Interviewer: What is the target?

Designer: A PilZ domain-containing protein from Myxococcia, possibly just one domain of it. Every structure and binding outcome here is a computed prediction, with no assay behind it.

Interviewer: The target sequence is MPERRKTDPRAIRPEKTDRRCGDRRDSHRLPIEVEVAEGNGPFEKHQGDISIGGMFFEKPLSLPIGASVHLRFTLPGIERTLEVRGEVVEVTNVGGAFTAGTRVRFSDLDVRSELLIARYLDQNRQA

The starting minibinder, of 89 residues, is GLPPLPETAAEALPVLIAMARAYLAGRAPGTYEYYDYQGRLRKEVARSERAFRRAEREIARLARKYDSIFLYTMLRILRRARRQAEREQ

Where does it sit?

Designer: Its fourth helix and the preceding loop lie along a target helix, where Val111, Leu115 and Ala118 offer a nonpolar strip bordered by Glu114, Arg119 and Asp122, with Arg125 just beyond. This design is our initial reference, and a mutant replaces the reference only if predicted to bind better. Mutations are always in the binder, and the residues they contact are the target's.

Interviewer: Leu13 grazes Leu115, Ser68 hydrogen-bonds to Asp122, and Phe70 rests against Leu115, Ala118, Arg119 and Asp122. Can Leu13 to Gln, Ser68 to Lys and Phe70 to Val out-bind the reference?

Designer: No, the prediction falls far short, with no reliable placement. Losing the central aromatic ring may hurt, but the mutations act together.

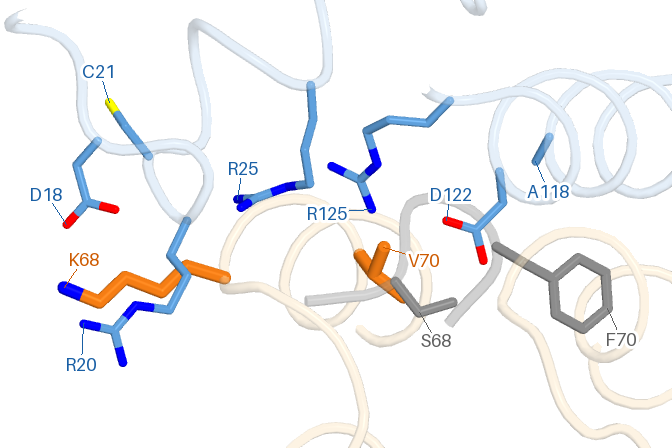
Phe70 to Val and Ser68 to Lys, overlaid on the earlier pose near target Ala118, Asp122 and Arg125, with old side chains gray, new ones orange and target residues blue. The close-ups each come from a single predicted structure, whose polar contacts are dashed; some don't hold up in repeat predictions, and the text doesn't count them.

Interviewer: I need something at least as good as the reference. Do Ser68 to Ala, Phe70 to Ala and Arg80 to Asn, which replaces a salt bridge partner of Glu114, clear that bar?

Designer: No, predicted binding is far worse, and the pose is uncertain. Removing a hydroxyl, a ring and a charge together probably strips away too much.

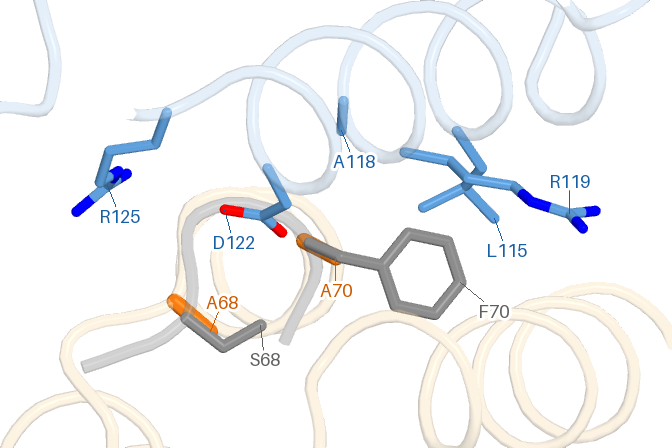
Phe70 to Ala and Ser68 to Ala beside target Leu115, Arg119 and Asp122.

Interviewer: Arg21 in the first helix and Tyr32 and Gly39 in the second make no lasting contact. Would Arg21 to Glu, Tyr32 to Ile and Gly39 to Glu give a stronger or weaker candidate?

Designer: Far stronger, by prediction, so this becomes the reference. The pose shifts: Ile32 meets the target's Arg80 and Arg112, Glu39 meets Val111, and Glu21 stays clear. The binder's Tyr23 now hydrogen-bonds to Asp122, and its Ala28 and Pro29 form backbone hydrogen bonds with Arg119. The broader interface probably explains the gain.

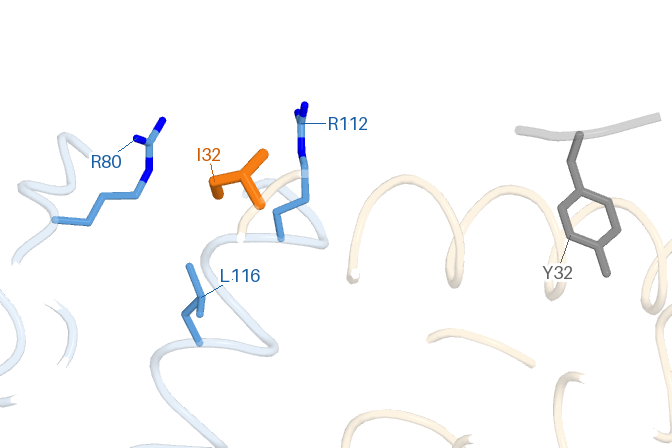
Tyr32 to Ile near target Arg80, Arg112 and Leu116, with the old binder overlaid on the new pose.

Interviewer: Tyr35 lies against Arg112, Leu115 and Leu116 and hydrogen-bonds to Arg119. Following Tyr35 to Ala, Phe70 to Val and, at the Glu114 bridge, Arg80 to Leu, how does binding compare?

Designer: It is modelled as far worse. The binder moves, Ala35 and Leu80 lose contact, and Val70 misses Leu115. Stripping both rings from that leucine plausibly contributes.

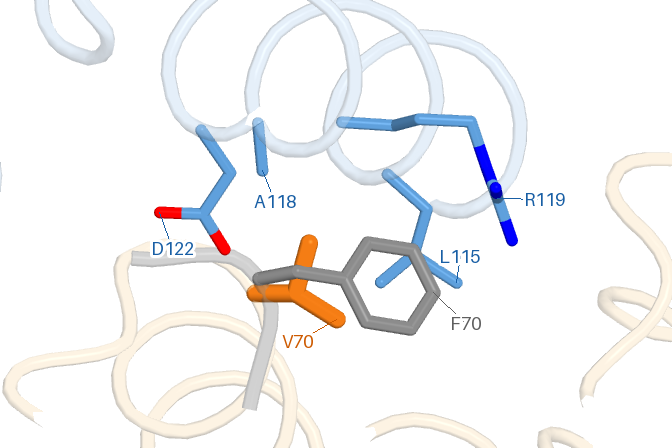
Phe70 to Val beside target Leu115, Ala118, Arg119 and Asp122.

Interviewer: Pro29 has its backbone bond to Arg119, Arg42 brushes Val111 and Leu115, and Arg64 has no stable partner. True or false: Pro29 to Ala, Arg42 to Glu and Arg64 to Asn strengthen binding.

Designer: False; predicted binding is far weaker. No dependable pose emerges to show why, though losing proline could loosen the loop.

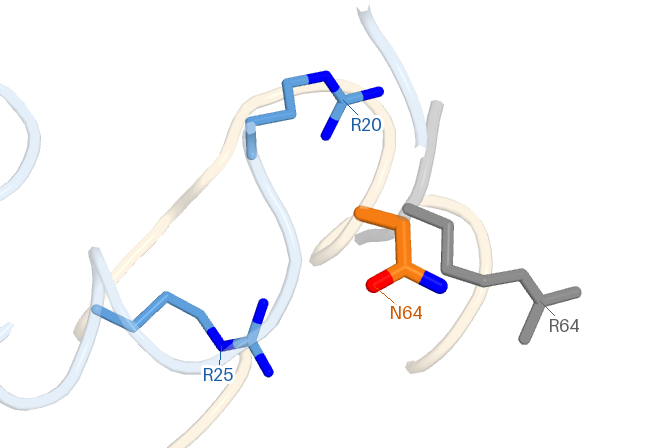
Arg64 to Asn, overlaid on the earlier pose near target Arg20 and Arg25.

Interviewer: Ala28 bonds to Arg119, Phe70 covers Leu115, and Arg76 pairs with Glu114. Are Ala28 to Ile, Phe70 to Arg and Arg76 to His a downgrade?

Designer: Yes, a large predicted downgrade, without a trustworthy pose. Arginine at 70 would put positive charge beside a nonpolar patch and Arg119, which may be unfavorable.

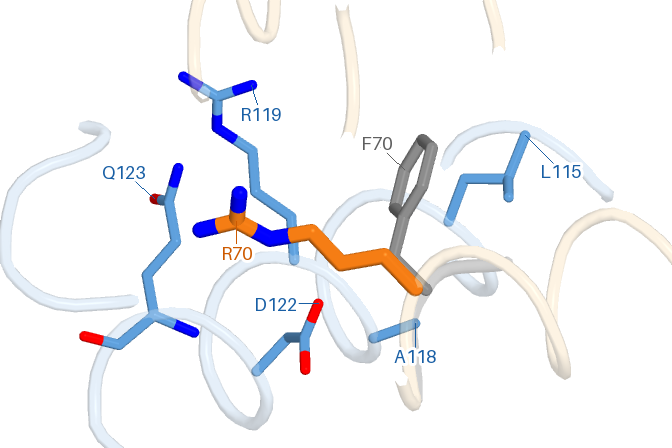
Phe70 to Arg, overlaid on the earlier pose near target Leu115, Arg119 and Asp122.

Interviewer: Ser68 bonds to Asp122, Tyr72 touches Arg25, and the binder's Arg80 pairs with Glu114. Can Ser68 to Asp, Tyr72 to Trp and Arg80 to Tyr beat the reference?

Designer: No, they fall far short in the prediction, and placement is unreliable. Asp68 might repel Asp122, while tyrosine cannot supply the salt bridge.

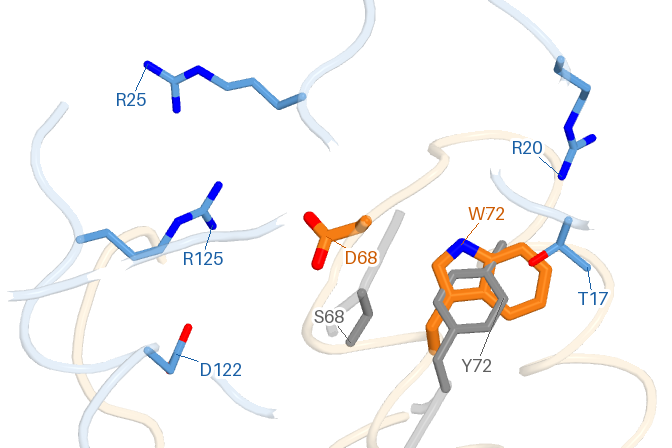
Tyr72 to Trp and Ser68 to Asp near target Arg25, Asp122 and Arg125.

Interviewer: Glu39 touches Val111, Lys65 has no lasting contact, and Arg76 bridges to Glu114. Do Glu39 to Lys, Lys65 to Gln and Arg76 to Ala at least match the reference?

Designer: Yes, predicted binding is about equal, so the reference stays. Lys39 loses contact, Ala76 only skims Arg25, and Ile32 leaves the target's Arg80. The Arg76 bridge seems dispensable, perhaps because the binder's Arg80 still serves Glu114.

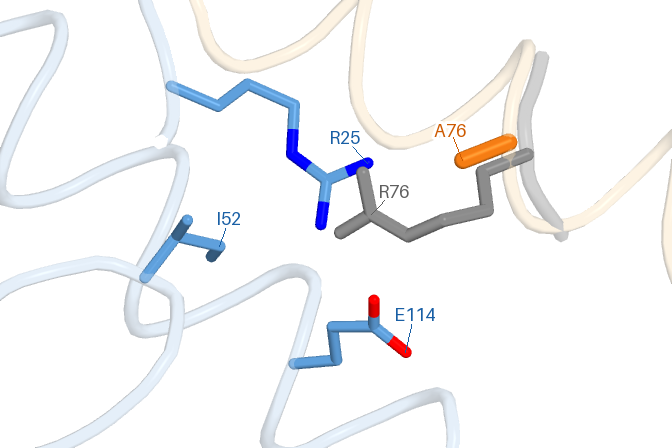
Arg76 to Ala near target Arg25, Ile52 and Glu114.

Interviewer: Asp67 holds Arg125 through a salt bridge and a backbone hydrogen bond. Stronger or weaker with Asp67 to Gly, Lys65 to Arg and, beside Val111, Glu39 to Gly?

Designer: Far weaker, the model suggests. Gly67 keeps only the backbone bond, Gly39 loses contact, and the shifted binder gives up its Ala28 and Pro29 bonds to Arg119. The glycines may leave the helix and loop too flexible.

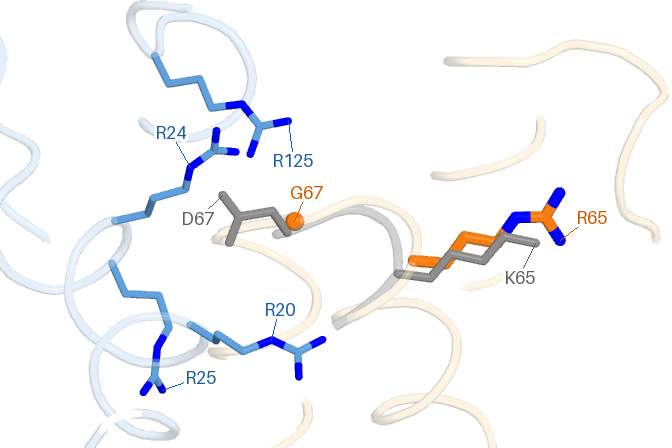
Asp67 to Gly and Lys65 to Arg near target Arg20, Arg25 and Arg125.

Interviewer: Take Lys65 to Arg, Ser68 to Gln and Arg76 to Tyr, replacing the side chains that bond to Asp122 and Glu114. How does binding compare?

Designer: It is predicted to be comparable. Gln68 touches Asp122, which gains a backbone bond from Phe70. Tyr76 meets Asp23 and Arg25 and hydrogen-bonds to the Gly22 backbone. New contacts may offset the lost ones.

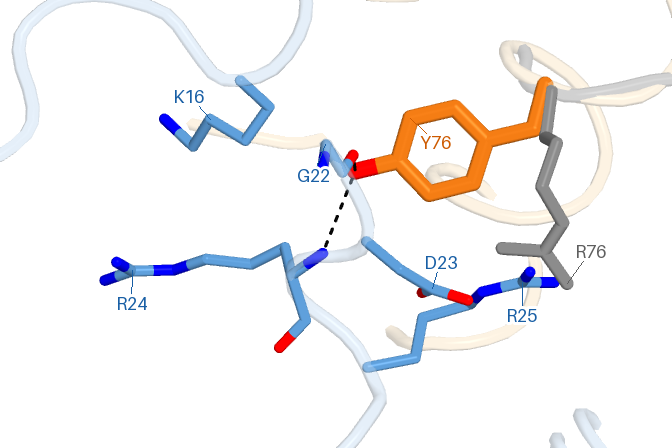
Arg76 to Tyr near target Gly22, Asp23 and Arg25, with the old binder overlaid on the new pose.

Interviewer: Ile77 nestles against Val111, Glu114 and Leu115, Tyr72 touches Arg25, and Arg64 is free. True or false: Arg64 to Leu, Tyr72 to Phe and Ile77 to Tyr improve binding.

Designer: False; computed binding is far weaker. Tyr77 hydrogen-bonds to Glu114 but leaves Leu115, Phe72 loses Arg25, and the binder's Arg80 loses its bridge. Tyrosine may be too bulky here.

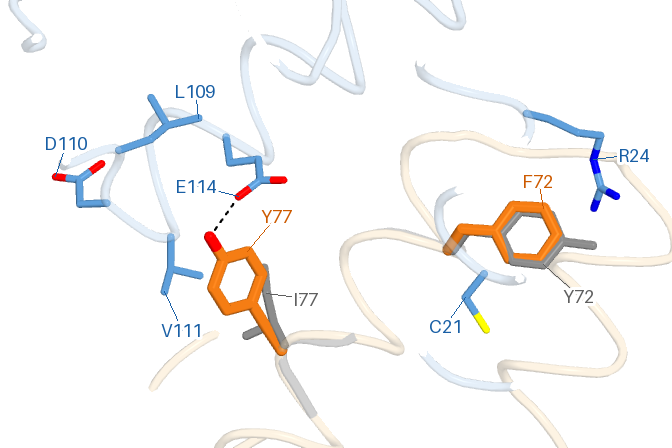
Ile77 to Tyr and Tyr72 to Phe, with the old binder overlaid on the new pose and target Arg24, Val111 and Glu114 drawn.

Interviewer: Ile32 and Tyr35 both meet Arg112, and Arg42 skims Val111 and Leu115. Should Ile32 to Val, Tyr35 to Lys and Arg42 to Lys count as a downgrade?

Designer: Yes, a large one in the prediction. All three lose contact, the pose changes, and the binder's Asp36 loses its salt bridge to Arg112. Lysine at 35 probably suits neither the leucines nor the arginines there.

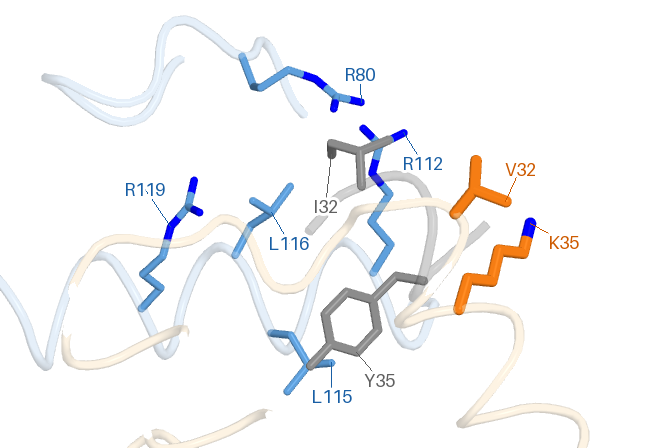
Tyr35 to Lys and Ile32 to Val beside target Arg80, Arg112, Leu115 and Arg119.

Interviewer: Ala28 bonds to Arg119, Gln38 grazes Leu115, and Glu39 touches Val111. Can Ala28 to Ser, Gln38 to Asn and Glu39 to Lys outdo the reference?

Designer: No, predicted binding is worse, and none of them keeps its contact. Lys39 also appears in an earlier tie, so suspicion leans toward the other two.

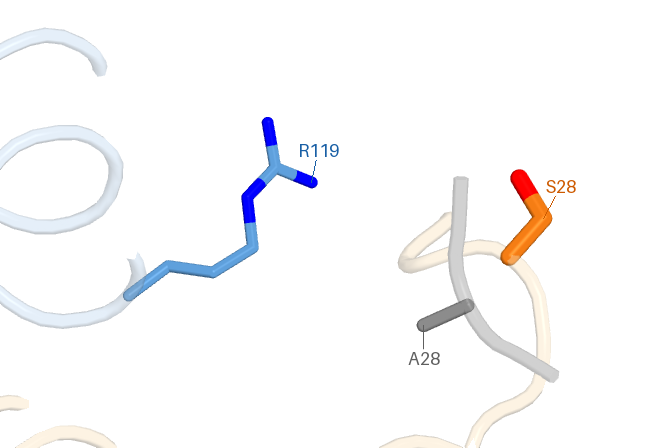
Ala28 to Ser beside target Arg119.

Interviewer: Tyr23 bonds to Asp122, Ile77 sits on the nonpolar strip, and Lys65 is free. Do Tyr23 to Lys, Lys65 to Phe and Ile77 to Leu reach the reference's level?

Designer: No, they are modelled far below it. Leu77 keeps isoleucine's partners, but Lys23 leaves Asp122 and the binder shifts. The lost tyrosine bond is a plausible contributor.

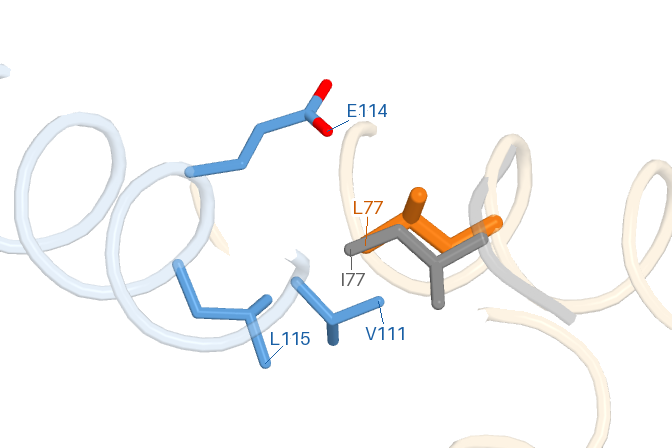
Ile77 to Leu beside target Val111, Glu114 and Leu115.

Interviewer: Ile69 contacts Arg25, Ala118, Leu121, Asp122 and Arg125, next to Phe70 on Leu115. Stronger or weaker with Lys65 to Tyr, Ile69 to Thr and Phe70 to Leu?

Designer: Far weaker, by prediction. Thr69 hydrogen-bonds to Arg125 but leaves Leu121, Leu70 misses Leu115, and the shifted pose loses the loop's bonds to Arg119. A new polar bond apparently cannot repay the lost nonpolar cover.

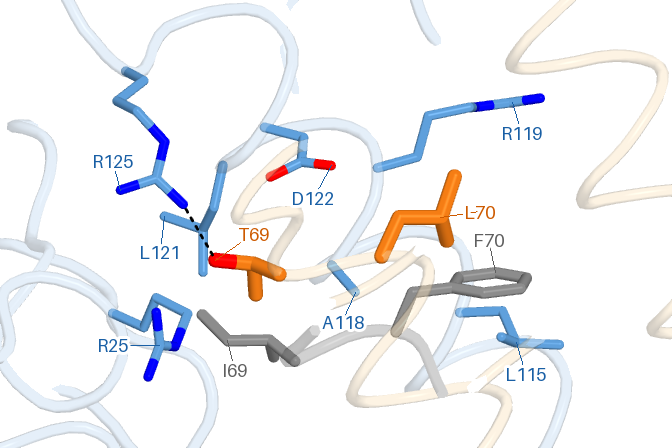
Ile69 to Thr and Phe70 to Leu near target Leu115, Leu121, Asp122 and Arg125.

Interviewer: Thr73 lies against Glu114, Leu115 and Ala118, Glu39 against Val111, and Asp67 against Arg125. How does binding fare after Glu39 to Val, Asp67 to Gln and Thr73 to Arg?

Designer: It is computed to be far worse. Val39 keeps Val111, and Gln67 retains only the backbone bond. Arg73 reaches Ile52 and bridges to Glu114 but leaves Leu115. Crowding is possible, though the contacts don't clearly explain the drop.

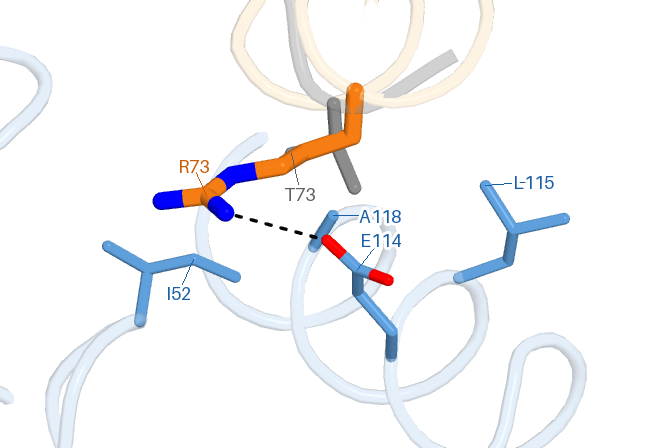
Thr73 to Arg among target Ile52, Glu114, Leu115 and Ala118.

Interviewer: Leu62 and Lys65, in the third helix, lack steady partners, while Asp67 pairs with Arg125. True or false: Leu62 to Met, Lys65 to Arg and Asp67 to Asn strengthen binding.

Designer: False; predicted binding weakens. Neutral Asn67 keeps the backbone bond without the salt bridge. That loss could matter, as could Met62 within the binder's fold.

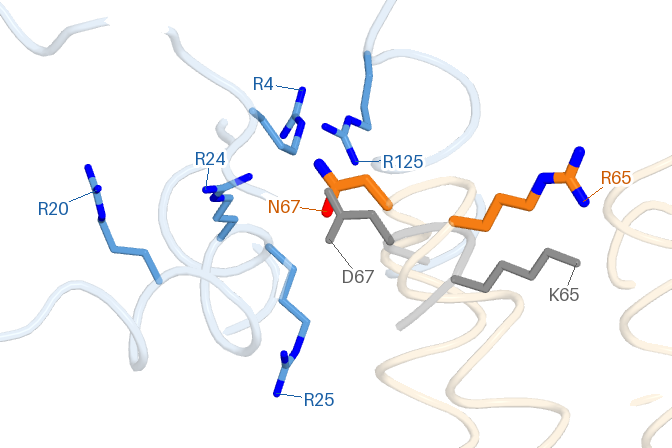
Asp67 to Asn and Lys65 to Arg near target Arg20, Arg25 and Arg125.

Interviewer: Now Lys65 to Arg and Asp67 to Asn come with Arg42 to Leu, where arginine brushes Val111 and Leu115. Is that a downgrade?

Designer: No, a predicted upgrade, and the new reference. Leu42 has no lasting contact, Tyr35 gains packing against Arg119, and Pro29 loses its bond there. The Asp67 salt bridge is absent again, so it seems unnecessary. The contrast with the previous mutant comes from having Leu42, avoiding Met62, or both; contacts alone don't explain it.

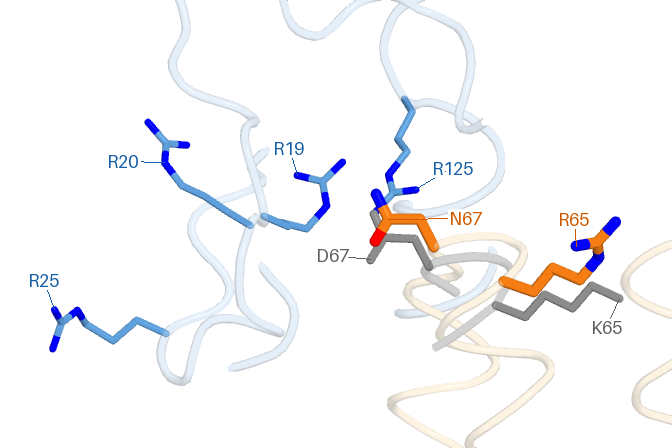
Asp67 to Asn and Lys65 to Arg near target Arg19, Arg20, Arg25 and Arg125.

Interviewer: Glu7, Leu71 and Gln84 make no stable contact. Can Glu7 to Pro, Leu71 to Phe and Gln84 to Arg out-bind this reference?

Designer: No, the prediction is a tie. None engages the target, and contacts elsewhere merely shuffle, which fits positions outside the interface.

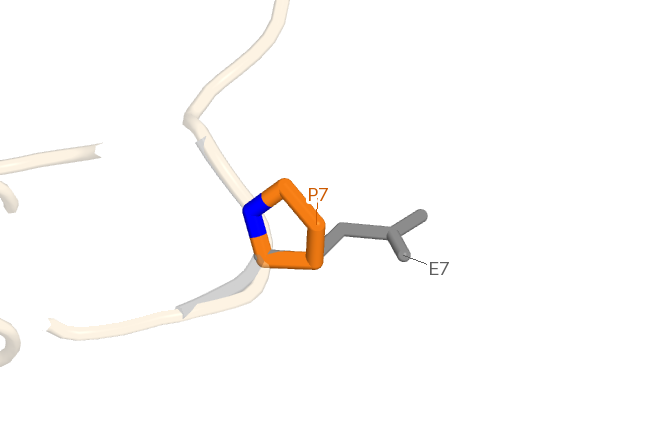
Glu7 to Pro, with the old binder overlaid on the new pose and no target residue close enough to draw.

Interviewer: Which design is best overall?

Designer: The one carrying Arg21 to Glu, Tyr32 to Ile, Gly39 to Glu, Arg42 to Leu, Lys65 to Arg and Asp67 to Asn. It is predicted to bind far better than the start, with a confidently modelled interface.

Its sequence is GLPPLPETAAEALPVLIAMAEAYLAGRAPGTIEYYDYQERLLKEVARSERAFRRAEREIARLARRYNSIFLYTMLRILRRARRQAEREQ

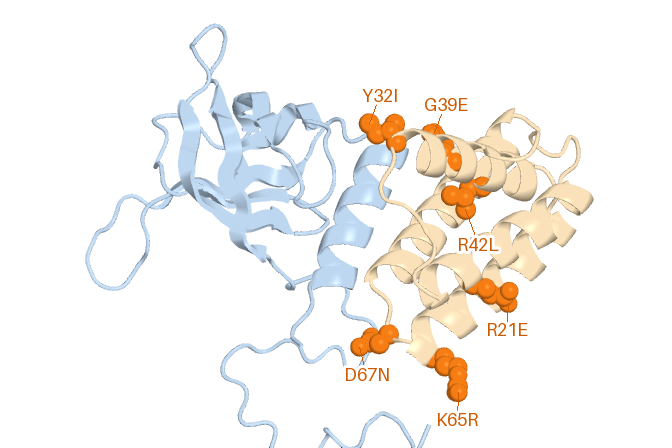
The whole final complex, with the target pale blue, the binder pale orange and side chains differing from the start as orange spheres.

Interviewer: What does this target want from a binder?

Designer: The predictions favor nonpolar cover along the target helix from the binder's Ile69, Phe70 and Ile77, with compact Thr73 between them. They also favor a flanking contact from the second helix, with aromatic Tyr35 over Leu115 and Leu116, and Ile32 and acidic Asp36 at Arg112.

Around that core, the favored design offers Tyr23 and Ser68 hydroxyls to Asp122, its positively charged Arg80 to Glu114, and backbone bonds from positions 28 and 67 to Arg119 and Arg125. The salt bridges from positions 67 and 76 look expendable.

The predictions argue against shrinking or charging the aromatics at 35 and 70, putting bulk at 73 or 77, removing the binder's Arg80, and trading nonpolar contact for an extra polar bond. Since mutations come in groups, each single-position preference remains an inference.